Side-chain replacements in a nanobody directed at a bacterial GIY-YIG nuclease family protein

The target is a bacterial GIY-YIG nuclease family protein: MPDHSYWVYIVASGPCGWLYIGMTNDLVRRIGEHKHGQIDGYSRERGTDRLVWYEHHRYVDQAILREKRIKRWLRTWKFALIEESNPHWADLYGDLLAGGSAARSA

The starting nanobody, numbered sequentially along its chain, is: QVQLVESGGGLVQPGGSLRLSCAASGRTPFLFTINWVRQPPGKGLEWVSGIDMVGDYTTYADSVEGRFTIIRDNDKKMVYLQMTSLKTEDTAVYYCAKGPGSRNVSRLTYEGQGTQVTVSS

Predicted structure:
């Protein structure tokens, strides 16, 4: 049976831009949806489509709790989290499609 | 800049307990992930535990889970590693390191000299 995977992620409108925090069980598809404006509301209005951070979780309840906690963080704390592994706010989606390992795992 | 200084190591018998401390100093806000890593004699670095910048998310290597607890006090700029049920395999120099919460030790930044933990029967 395949292992369960859950992802907490942050998409941005650009460096130090608007942020959207989300959770998904299919990161490639979800980021594609952000990039094509298929996530209604805040994300579409702000253009948050650059994947700047993500974190793998095996258990859904841990991912849900992590997402909820990060959403409540100060903006500067979110910036620090992003910049710790991605100091130039590079869009990580290309590496994700190529099967690359980003720096974060749970 | 931040400087991280480890302390609290020592000689302890198997089954014993020890608490390591990591003190941060400098002008940089204490807003980064902290990890404990260790280097057993004659071996490479091994990741032990990590704690996020607010203390809400902790992770542990399988070999220490259930025995070690990582704790953070941001007001005092301190991170601790509470070790219990110590085994001879836990003998190592322990370092605290700044960097993303990752089991990949090559991505971590080490500043201090470490602190020696020796567990011997």

All structures and outcomes described here are computed predictions, and none has been measured.

The P100H variant of the first round is dropped, as it is predicted to bind far worse than the starting design. In the binder's third hypervariable loop (CDR3), P100 rests against the target's helical residues E84 and S85. The histidine variant cannot be placed reliably on the target, which suggests that the compact proline ring matters for fit, loop shape or both.

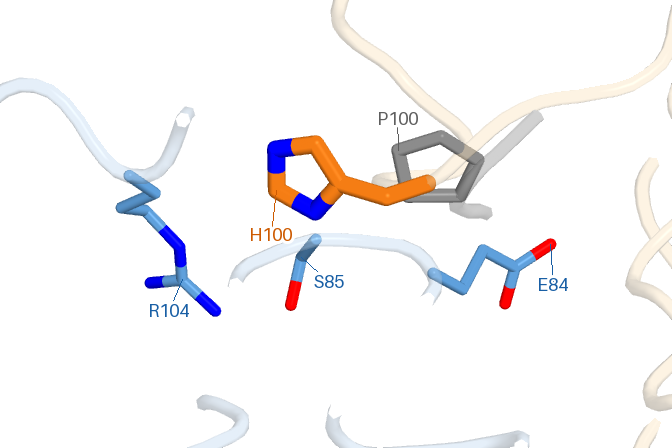
P100H is shown near target E84, S85 and R104, with the old side chain gray, the new one orange and target residues blue. Throughout, dashed lines are the polar contacts of just the one model drawn; a bond that most other predictions lack is treated as absent in the text.

The second round examines T33N+R107V, and predicted binding is greatly diminished. Binder T33, in CDR1, hydrogen bonds to target E84 through both backbone and side chain, whereas R107 in CDR3 only grazes target S85 and A103. The variant has no dependable modelled complex, and this round alone cannot divide the loss between the replacements.

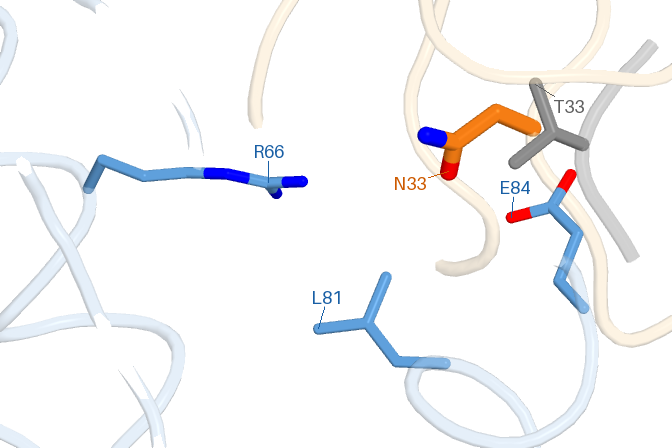
The T33N replacement of this pair is shown with target R66, L81 and E84.

With T33N alone, the binder's modelled hold on the target loosens sharply. No convincing arrangement takes the place of the one in which threonine bonds to target E84, so T33N is damaging even without R107V. Asparagine can also form hydrogen bonds, but its amide is larger and reaches farther than a hydroxyl, and it probably fits this site poorly.

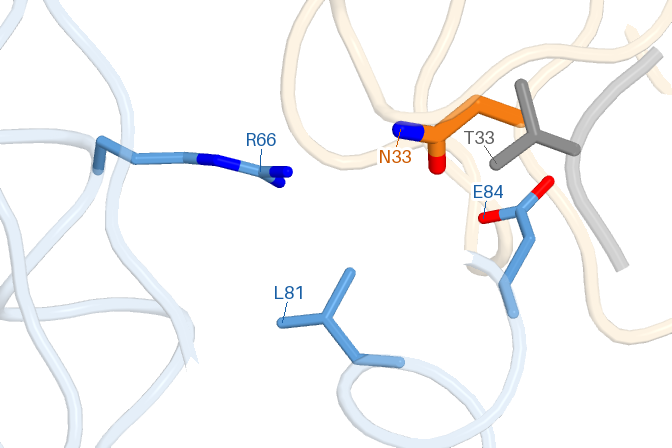
T33N is shown with target R66, L81 and E84.

With T33S+M53L, predicted binding comes out stronger than for the starting design, and this variant becomes the incumbent. S33 preserves the backbone and side-chain hydrogen bonds to target E84, so these do not need the threonine methyl group. In CDR2, M53 lay against target W73, A80 and L81; leucine keeps those contacts and adds W77. Binder D56 also gains a hydrogen bond to target W73. The branched leucine may fill this hydrophobic patch better than the flexible methionine, although neither replacement can be credited separately.

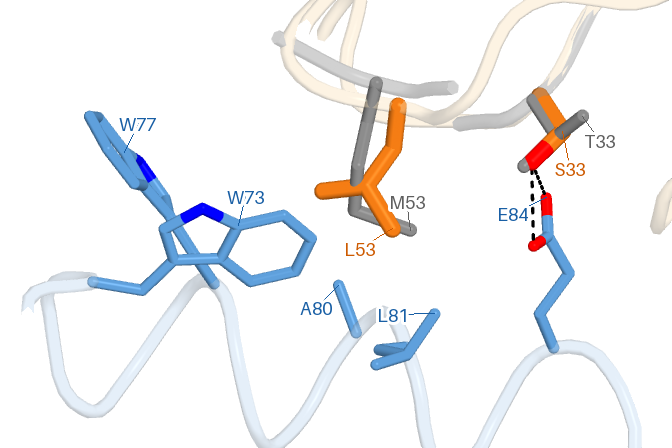
T33S+M53L is shown with target W73, W77, A80, L81 and E84.

For D52Y, made on the new incumbent, the computed verdict on binding is strongly unfavorable. Binder D52, in CDR2, forms a salt bridge with the target's helical R66 and touches W73. Tyrosine removes the negative charge and introduces a large ring, and either change could explain why the variant finds no settled position.

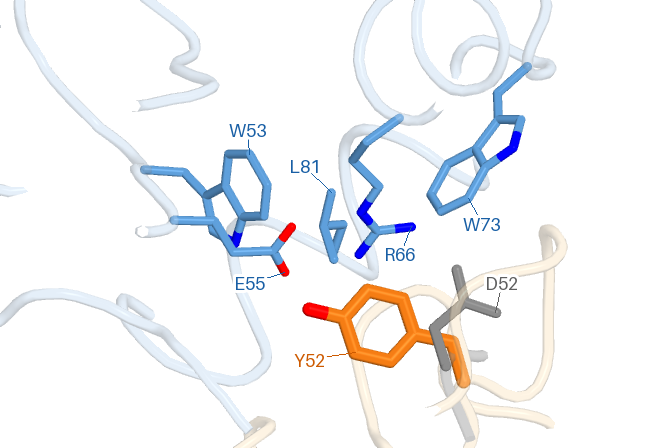
D52Y is laid onto the earlier design's pose, with target W53, E55, R66, W73 and L81.

The effect of L31S+D56I on predicted binding, judged against the incumbent, is a large reduction. Binder L31, in CDR1, covers target W77 and A80. D56, in CDR2, lies along target R69, makes a backbone hydrogen bond with it and also bonds to W73. The pair puts a small polar group at a hydrophobic contact and a hydrophobic group at a polar one. No reliable complex results, and either mismatch might be responsible.

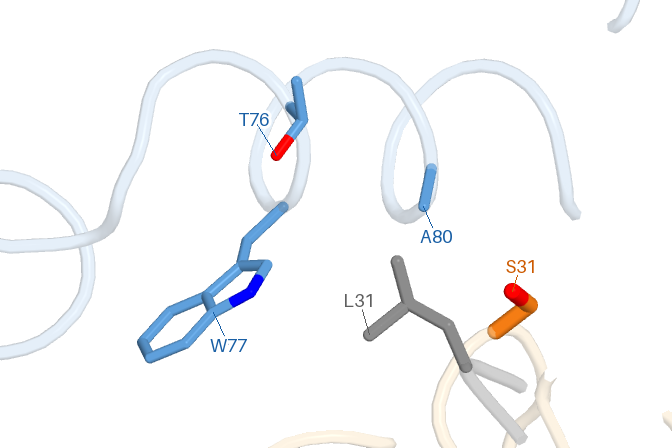
L31S is laid onto the earlier design's pose, with target T76, W77 and A80.

The D52N variant is set aside, since it is expected to bind far worse than the incumbent. Asparagine is close to aspartate in size and shape but cannot form the salt bridge to target R66, and the binder's placement again becomes uncertain. Read alongside D52Y, this round points to the negative charge as the essential feature, because the loss occurs even without added bulk.

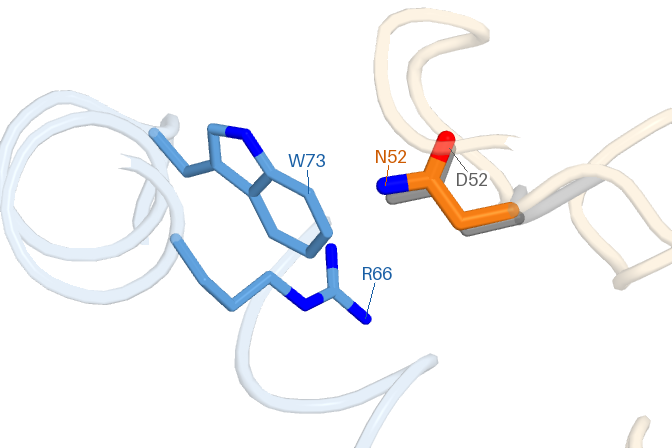
D52N is laid onto the earlier design's pose, with target R66 and W73.

The next round examines L53Y+Y57H, which greatly diminishes modelled binding. Binder L53 sits among target W73, W77, A80 and L81, while binder Y57, farther along CDR2, leans on the target's strand residues E55 and H57 and on R66. Tyrosine may be too large for the first site, and histidine may cover the second less well. Without a trustworthy structure of the variant or separate tests, both explanations remain tentative.

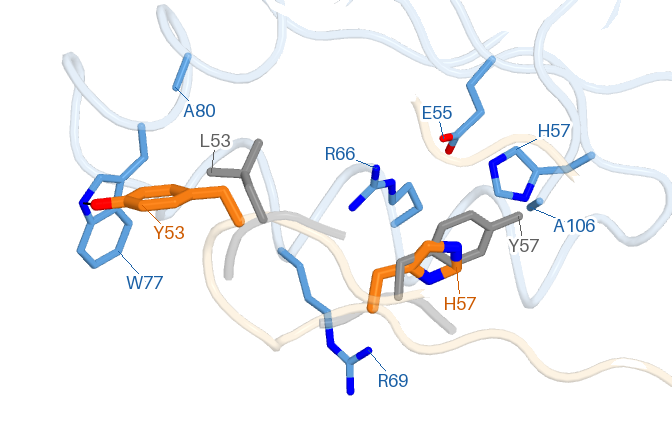
L53Y+Y57H is shown with target E55, H57, R66, R69, W77, A80 and A106.

With D56S+Y57I, the predicted grip on the target becomes much looser. In the incumbent, these neighbors engage target R69 and W73 through the aspartate, and E55, H57 and R66 through the tyrosine. Serine is shorter and uncharged, and isoleucine offers a branched surface in place of a flat ring. The new contacts cannot be assigned with confidence, nor can the loss be traced to one position.

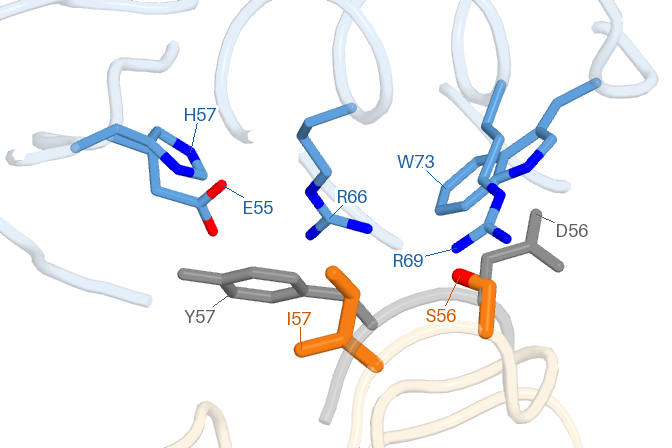
D56S+Y57I is shown with target E55, H57, R66, R69 and W73.

With L53P, computed binding comes out far weaker than for the incumbent, and no well-defined complex emerges. Proline is nonpolar, but it lacks the reach with which leucine spans target W73, W77, A80 and L81, and it constrains the backbone. Since methionine and leucine are both accommodated, the site seems to need a longer hydrophobic side chain on an undistorted loop.

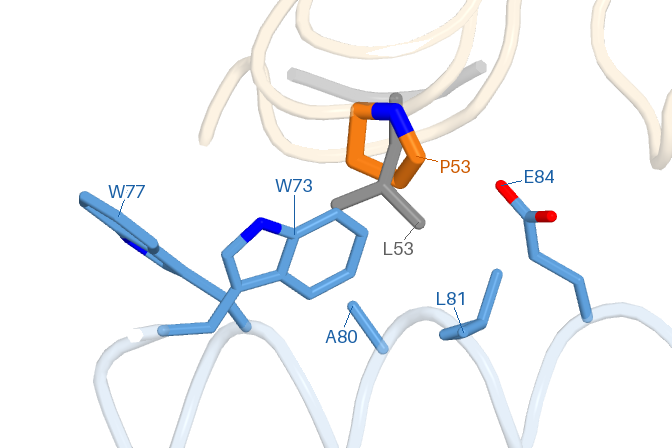
L53P is shown with target W73, W77, A80, L81 and E84.

For D56I on its own, the prediction is strongly unfavorable to binding. The variant has no credible placement even with binder L31 intact, so the earlier pairing says little about L31S. An isoleucine side chain can neither hydrogen bond to target W73 nor complement the charge of R69. Its branching close to the main chain may also disturb the backbone bond to R69.

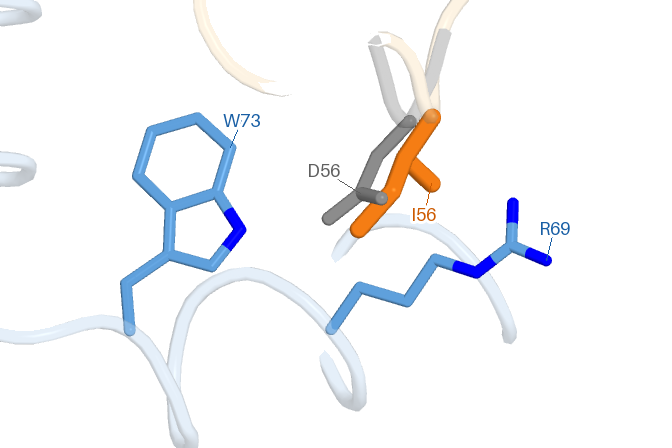
D56I is laid onto the earlier design's pose, with target R69 and W73.

The effect of Y57N on modelled binding is a steep reduction relative to the incumbent. Tyrosine presents a broad face to target E55, H57 and R66, and aromatic rings commonly pack well against histidine and arginine. The short amide of asparagine probably cannot cover the same surface, and the variant's position on the target is left unresolved.

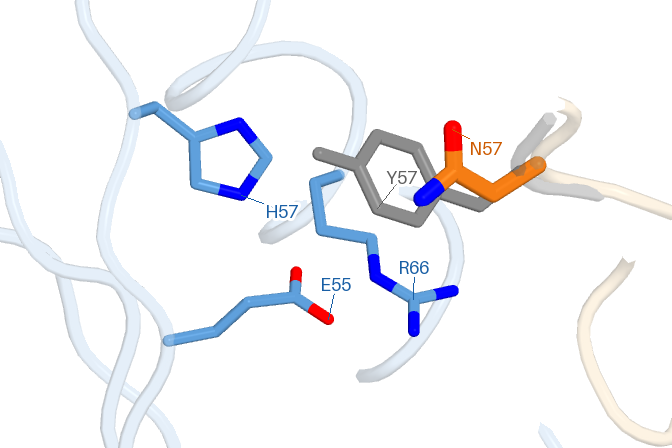
Y57N is shown with target E55, H57 and R66.

The G101L variant is kept, as it is predicted to bind better, and the incumbent now carries T33S+M53L+G101L. In CDR3, G101 only brushes target S105, and the leucine makes no persistent contact with the target. The contacts therefore do not explain the gain. Replacing glycine might restrict the loop beside binder P100, but this is conjecture.

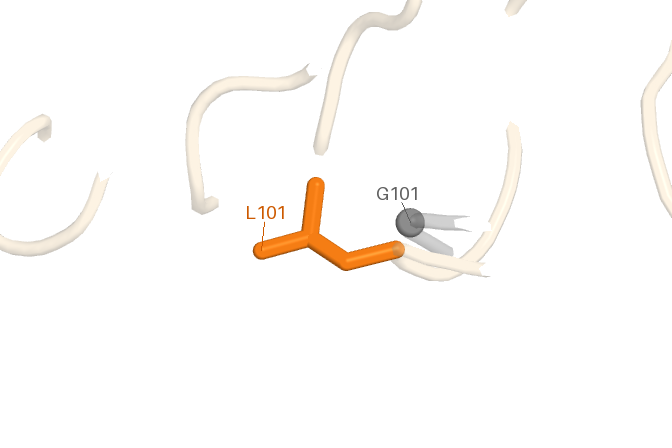
G101L is shown, with no target residue close enough to be drawn.

D56G is examined on this background, and predicted binding is diminished. Glycine retains the backbone hydrogen bond to target R69 but gives up the packing against that residue and the hydrogen bond to W73. Binder D52 also loses its contact with target W73. The aspartate side chain thus appears to contribute in its own right. The setback is milder than that of D56I, perhaps because glycine still allows a backbone shape that isoleucine resists.

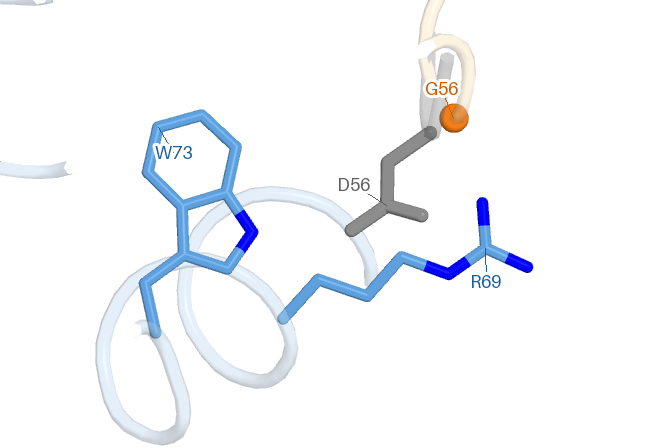
D56G is shown with target R69 and W73.

With Y57Q, the binder's computed hold slackens greatly. In the current incumbent, the tyrosine lies against target H57 and R66. Glutamine still touches R66 and even hydrogen bonds to it, but the contact with target H57 disappears, as does that between binder D52 and target W73. Together with Y57N, this suggests that a polar amide is a poor substitute for the ring's packing, even when it adds a hydrogen bond.

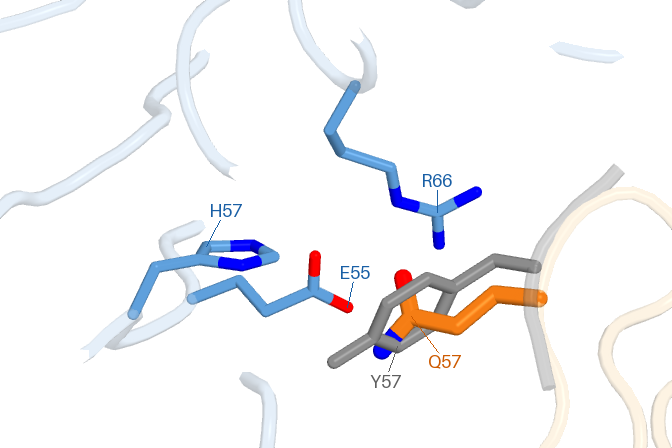
Y57Q is shown with target E55, H57 and R66.

With V54L+D56N, binding is predicted to be far weaker than for the incumbent. Binder V54, in CDR2, nestles against target W73 and W77, where the longer leucine could be crowded. Asparagine at binder position 56 keeps the shape of aspartate but removes the charge beside target R69. The modelled complex is too uncertain to read, and the two effects cannot be separated.

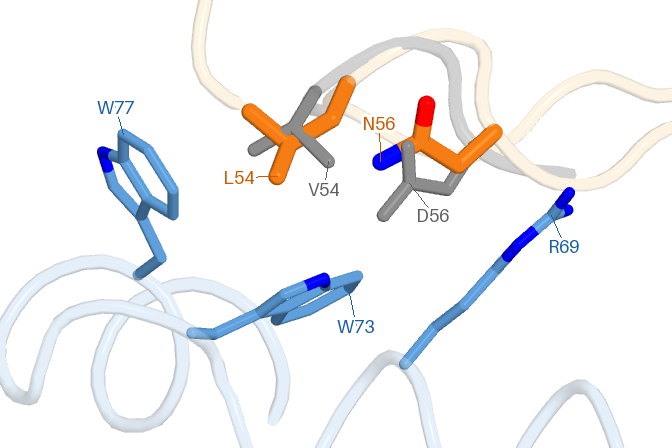
V54L+D56N is shown with target R69, W73 and W77.

The best design overall is T33S+M53L+G101L, which is predicted to bind far better than the starting nanobody, although its interface is modelled with only moderate confidence. Its sequence is: QVQLVESGGGLVQPGGSLRLSCAASGRTPFLFSINWVRQPPGKGLEWVSGIDLVGDYTTYADSVEGRFTIIRDNDKKMVYLQMTSLKTEDTAVYYCAKGPLSRNVSRLTYEGQGTQVTVSS

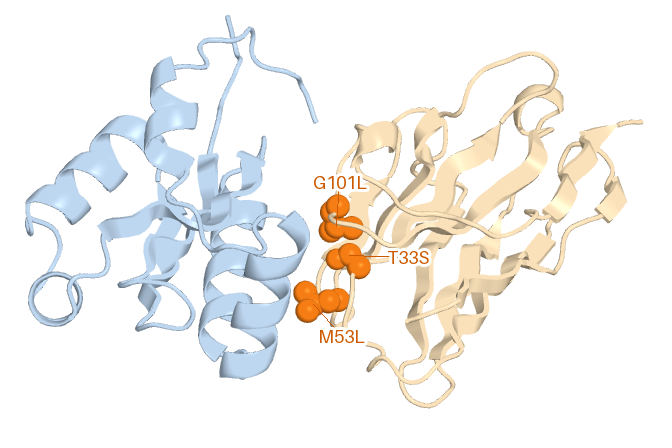
The whole final complex is shown with the target pale blue, the binder pale orange and the side chains that differ from the start as orange spheres.

The predictions favor a binder that covers the target's hydrophobic patch of W73, W77, A80 and L81 with medium-sized aliphatic side chains, here L31, L53 and V54. Around this patch, they favor a small hydroxyl side chain at binder position 33 for target E84, an aspartate at 52 for the salt bridge to target R66, and another aspartate at 56 for target R69 and W73. A tyrosine at binder position 57 is preferred against target H57 and R66, and a proline at 100 against target E84 and S85. Leucine is favored over glycine at binder position 101, despite having no lasting contact of its own.

The same predictions argue against asparagine at binder position 33, loss of the charge at 52, proline at 53, isoleucine or glycine at 56, an amide in place of the ring at 57, and histidine at 100. The requirements at binder positions 31 and 54 are less certain, since they rest on modelled contacts and paired replacements. Similar size is no assurance that a replacement will be tolerated on this surface, where the favored side chains match their target partners in charge and shape together.